Biochemist: The target is bis(5'-nucleosyl)-tetraphosphatase [asymmetrical]: MKKDFSYGLVPIYKDEEKIEFLLTQHIEGHWAFPKGHAKGDETSLEAAQREFEEEAGIAQYRVDEGTTFEEEYYPQKDGQILHKTVVYYPAFVSDKKVVASKEEVADFGWFEYQEAMNKITFSGSKKILRQVRKYLQKNR

The starting minibinder is: QELKLKKYYDPDDEEPYYELPPSVMRLMSIFFDMVESGGTVDTSGFSEDERVLWSMLQKIKNAPDQKELRLDFLREVDRRQQ

All structures and binding outcomes here are computed rather than measured.

How does a mutant with E14A, E19D and K67R fare?

Structural biologist: It scores below the start, which remains the incumbent. In a binder loop, E19 rests against target F122 and hydrogen-bonds to both the side chain and backbone of S123. The shorter aspartate keeps only the side-chain bond. That may outweigh removing binder E14's charge near target D78 and bringing R67 against target G79.

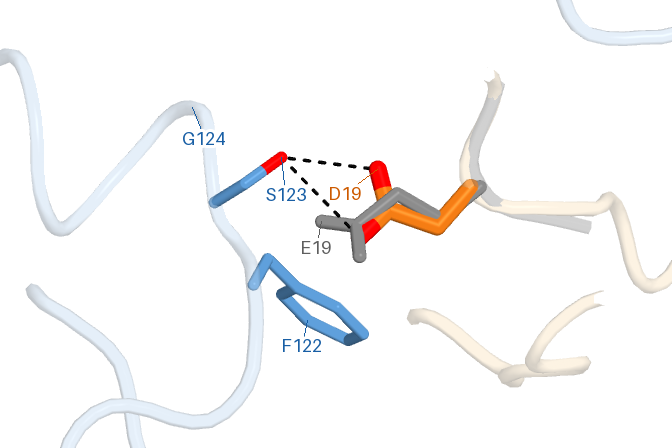
E19D, with the old side chain gray, the new one orange, and target F122, S123 and G124 blue. Only one of the repeated predictions is pictured each time, with dashes for its possible hydrogen bonds; some don't hold up in repeat predictions, and the text doesn't count them.

Biochemist: What about Y9H with F32S?

Structural biologist: The calculation favors this pair, so it becomes the incumbent. On helix 1, serine gives up phenylalanine's contact with target I81 but hydrogen-bonds to H83, while nearby binder E36 gains a salt bridge to target K3. On strand 1, histidine only grazes target E28, where tyrosine packed. The new polar contacts may explain the gain, though neither change is isolated.

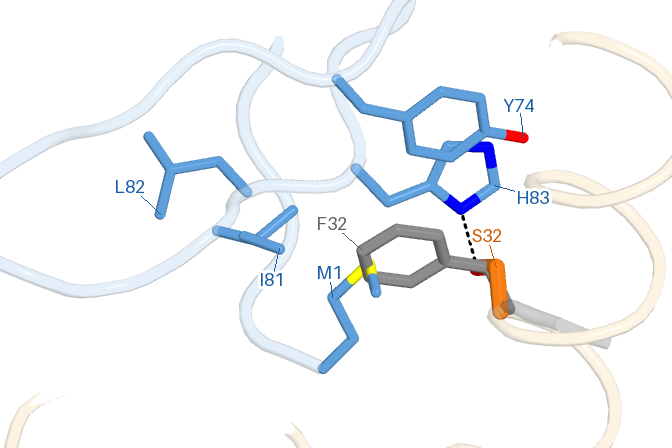
F32S beside target M1, Y74, I81 and H83.

Biochemist: And E15N, K67L and R70K together?

Structural biologist: That mutant is a far poorer predicted binder. In the incumbent, E15 on strand 2 and R70 on helix 3 both hydrogen-bond to target Q76, which K67 just brushes. Disturbing those bonds could matter, but the mutant has no reliable modelled placement, so its contacts are unknown.

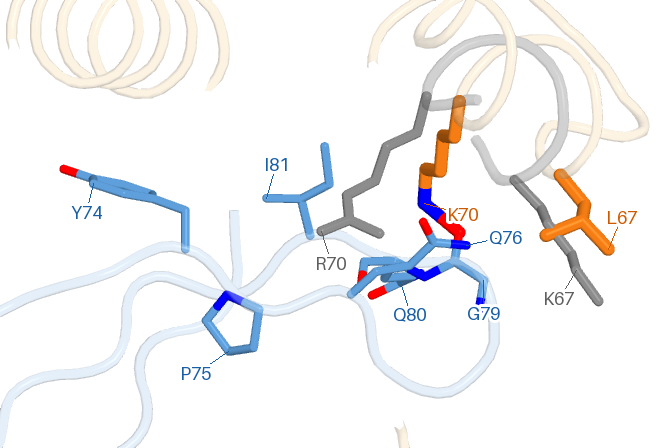
R70K and K67L near target Q76, G79 and I81.

Biochemist: What happens with H9Y, Y17H and K67S?

Structural biologist: It scores below the incumbent. Y9 recovers its packing against target E28, and S67 hydrogen-bonds to target Q76. However, the smaller ring at 17, on strand 2, loses target Y74 while keeping Y73 and P75, and binder E36 loses its bond to target H83. The losses may outweigh the gains.

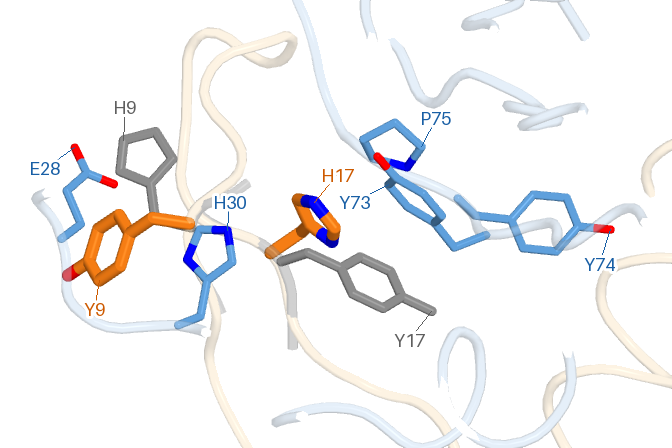
Y17H and H9Y with target E28, H30, Y73, Y74 and P75.

Biochemist: How about Y17W and Q58M?

Structural biologist: They are strongly disfavored by the calculation. Tryptophan also keeps target Y73 and P75 while losing Y74, and binder E36 again loses its bond to target H83. Position 58, on helix 2, makes no lasting target contact before or after. These contacts don't explain so large a drop.

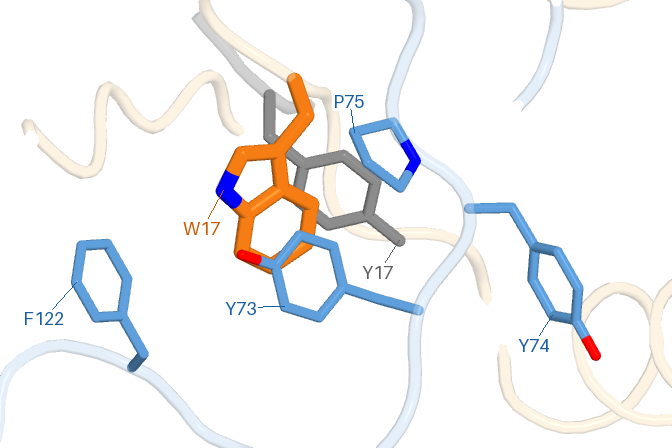
Y17W beside target Y73, Y74, P75 and F122.

Biochemist: What if Y17W comes with P16I and R70Y?

Structural biologist: That gives a better predicted binder, and all three changes carry forward. Unlike proline, isoleucine has a backbone NH, and position 16 now forms a main-chain hydrogen bond with target Q76. W17 lies against target Y73, P75 and F122. Y70 trades arginine's bond to target Q76 for one to the backbone of Y74, still touching Q76 and I81. Tryptophan's value seems to depend on its company, perhaps because the backbone bond helps seat the strand.

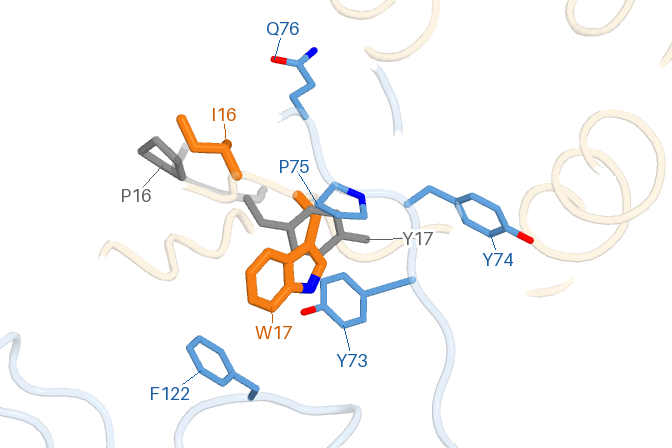
Y17W and P16I with target Y73, P75, Q76 and F122.

Biochemist: From there, what do Y8L and K67Y do?

Structural biologist: The mutant scores below the new incumbent. On strand 1, leucine preserves Y8's contact with target F122 but has no hydroxyl to bond with S123. Position 67 touches target Q76 either way, so the missing bond is a plausible cause.

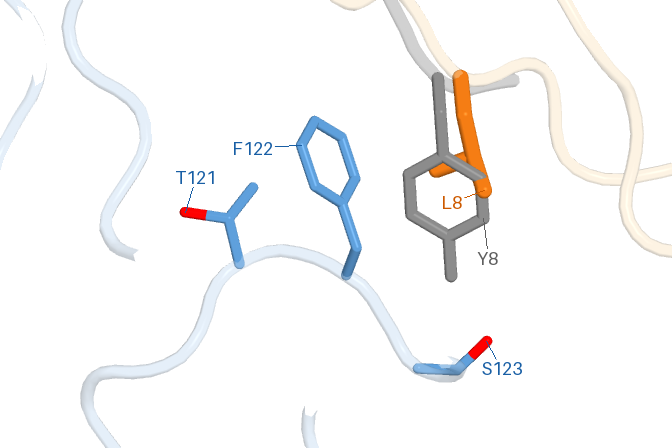
Y8L near target T121, F122 and S123.

Biochemist: And E36W with Y70I?

Structural biologist: The calculation disfavors them. On helix 1, tryptophan still touches target K3 but cannot replace glutamate's salt bridge. I70 stays against target Q76 and I81 without tyrosine's bond to the Y74 backbone. Both changes keep packing and sacrifice a polar interaction, so either could be responsible.

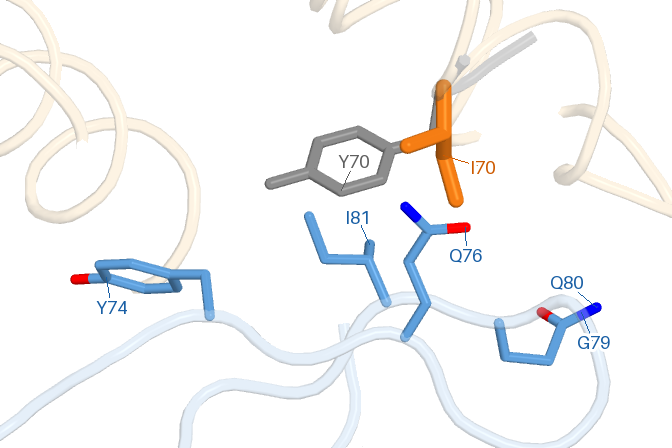
Y70I beside target Y74, Q76 and I81.

Biochemist: Where do W17L and Y70M land?

Structural biologist: They score far below the incumbent. Leucine reaches target Y73 and F122 but loses P75, and methionine retains Q76 and I81 but loses the bond to Y74. Binder Y8 also loses its bond to target S123. Aromatic rings stack well on proline, so removing the ring at 17 may be especially costly.

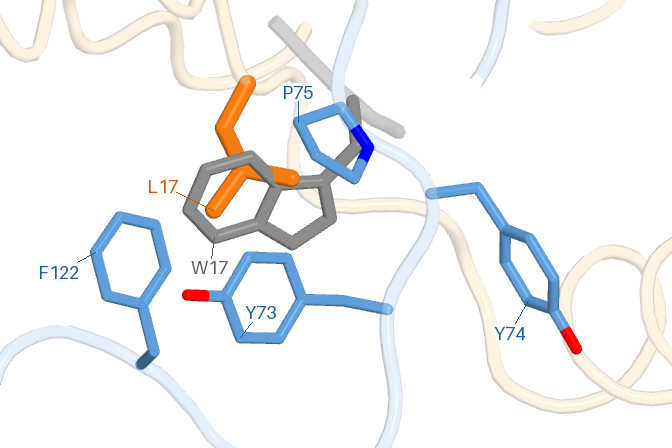
W17L with target Y73, Y74, P75 and F122.

Biochemist: What about S29D and S32F, both on helix 1?

Structural biologist: This is a poorer predicted binder. Phenylalanine packs broadly against target M1, Y74, I81 and H83, but gives up serine's hydrogen bond to H83. D29 bonds to target Y74, as the backbone of S29 does, yet puts a negative charge near target E72. Repulsion there may contribute.

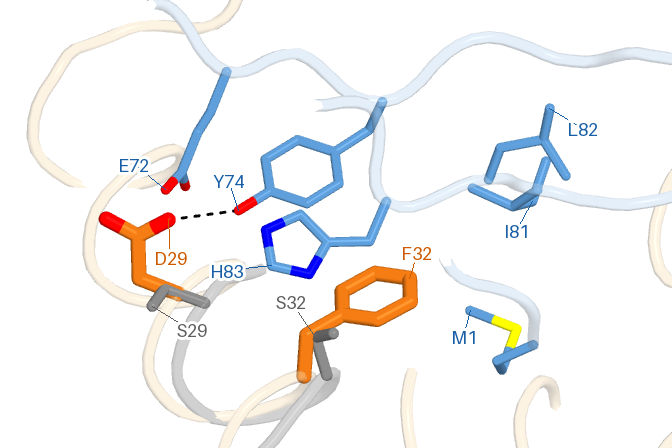
S32F and S29D near target M1, E72, Y74, I81 and H83.

Biochemist: And S32Q with Y70F?

Structural biologist: The calculation strongly disfavors that mutant. Glutamine keeps the bond to target H83. F70, lacking a hydroxyl, loses the bond to target Y74 and touches M1 and I81 instead of Q76 and I81. Backbone bonds from binder S29 to target Y74 and binder Q66 to target G79 also vanish, suggesting that the helices sit differently.

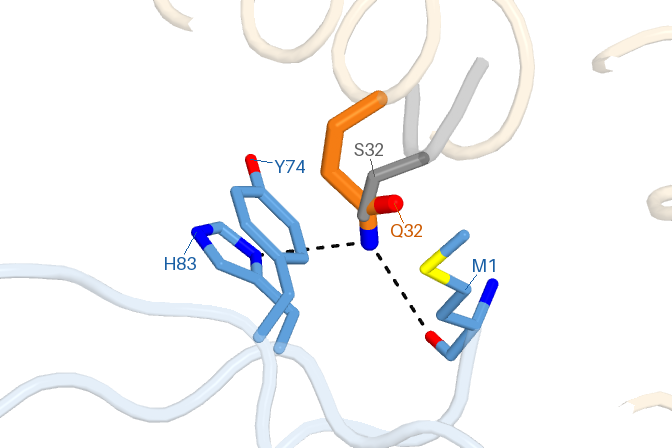
S32Q beside target M1, Y74 and H83.

Biochemist: How do Y8H, M25Y and F31L fare?

Structural biologist: They score below the incumbent. On helix 1, positions 25 and 31 keep their respective target partners, Y74 and M1. Histidine at 8, like leucine earlier, holds target F122 but loses the bond to S123. That again hints at a role for tyrosine's hydroxyl, although binder Y70 also loses its bond to target Y74.

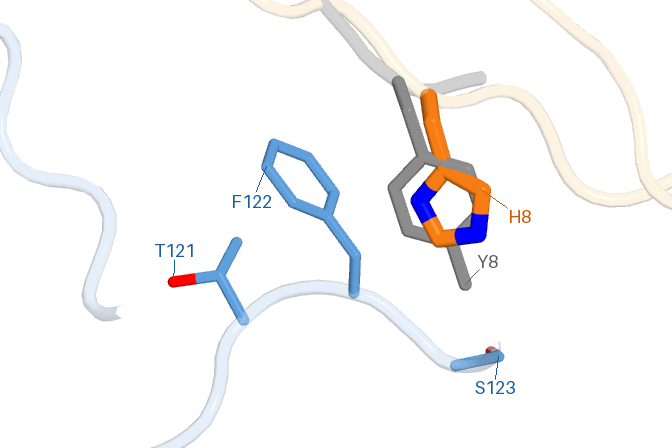
Y8H with target T121, F122 and S123.

Biochemist: What comes of I16V, W17Y and Q66M?

Structural biologist: A poorer predicted binder results. Valine preserves the main-chain bond to target Q76, but the smaller ring at 17 no longer reaches target F122. On helix 3, methionine stays against target Q80 and I81 while losing Q66's bonds to the backbones of G79 and I81. Either site could account for the decline.

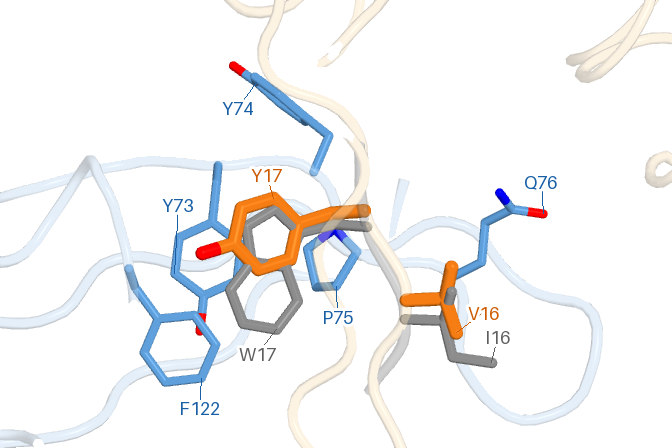
W17Y and I16V near target Y73, P75, Q76 and F122.

Biochemist: And M28S, I60V and D65N?

Structural biologist: This mutant is disfavored by the calculation. On helix 1, S28 still touches target Y74, though with less nonpolar surface than methionine offers. V60 on helix 2 gains a glancing contact with target I81, and N65 in a loop loses one with G79. Binder F31 and Q66 also stop packing against target M1 and I81, respectively, so the cost may be indirect.

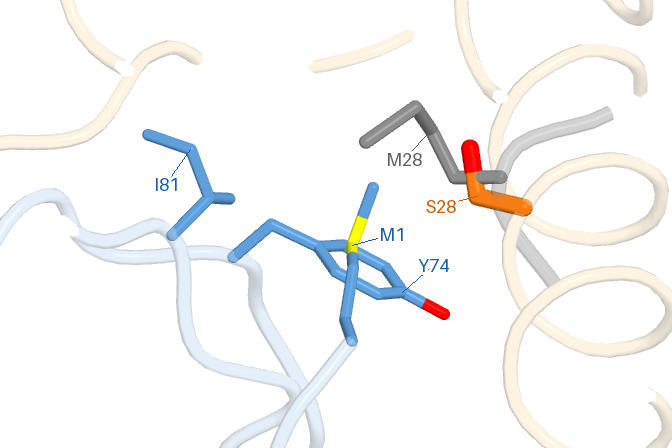
M28S beside target M1, Y74 and I81.

Biochemist: What about E15D with Q66L?

Structural biologist: It scores above the incumbent and replaces it. Aspartate keeps glutamate's contacts with target Y73, P75 and K84 and adds a salt bridge to K77, though it remains near the like charge of D4. L66 lies against target G79, Q80 and I81 without glutamine's hydrogen bonds, and binder Y70 loses its bond to target Y74. The added charge pairing and packing may compensate, along with new contacts from binder D13 to target S6 and H37.

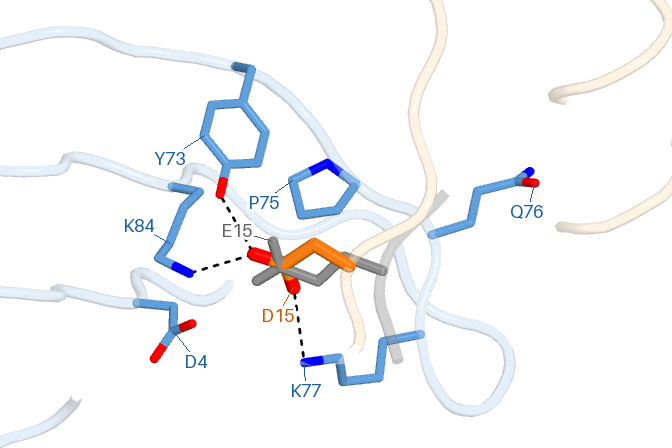
E15D with target D4, Y73, P75, K77 and K84.

Biochemist: How does D10L with F31Y fare?

Structural biologist: It is a far poorer predicted binder, so the incumbent stands. There, D10 on strand 1 forms a salt bridge with target K35 and touches F122, while F31 rests on target M1. Leucine cannot pair with lysine's charge, which is a plausible cause, but the mutant cannot be placed with confidence.

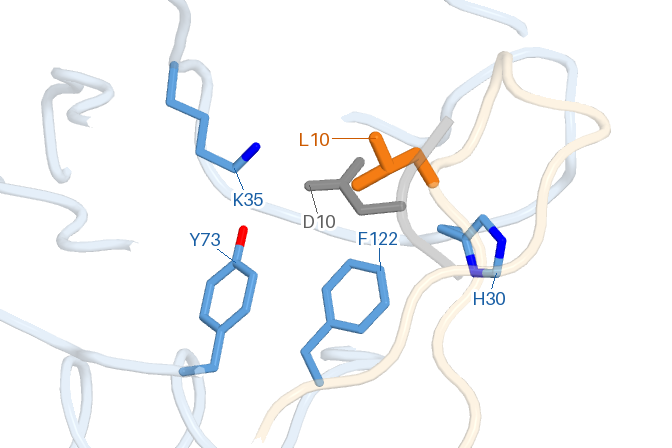
D10L laid onto the earlier design's pose, near target H30, K35, Y73 and F122.

Biochemist: Which design is best overall?

Structural biologist: The one carrying Y9H, E15D, P16I, Y17W, F32S, Q66L and R70Y. It is a far better predicted binder than the start, with a confidently modelled interface: QELKLKKYHDPDDEDIWYELPPSVMRLMSIFSDMVESGGTVDTSGFSEDERVLWSMLQKIKNAPDLKELYLDFLREVDRRQQ

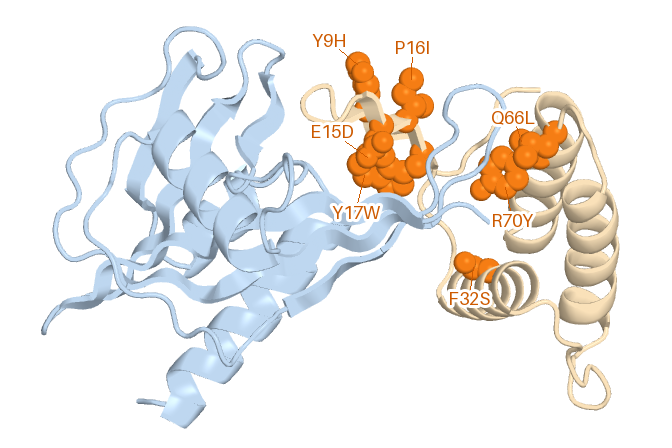
The final complex, with the target pale blue, the binder pale orange and side chains that differ from the start as orange spheres.

Biochemist: So what does this target want from a binder?

Structural biologist: Since the changes come in groups, preferences at single positions are inferences. On the binder's strands and their connecting loop, the predictions favor aspartates at 10, 13 and 15, facing target K35, K77 and K84. They also favor tyrosine at 8, joining target F122 and S123; a residue at 16 whose backbone can bond to target Q76; and, in that setting, tryptophan at 17, spanning target Y73, P75 and F122.

On the helices, they favor a small hydrogen-bonding serine at 32 for target H83, glutamate at 36 for K3, and nonpolar side chains at 25, 28 and 31 over target Y74 and M1. Leucine at 66 and tyrosine at 70 cover target I81, and that tyrosine's hydrogen bond appears dispensable.

The predictions argue against an acid at 29 beside target E72, bulkier residues at 32, smaller ones at 17, losing the hydroxyl at 8, and hydrophobic replacements for the acids at 10 and 36.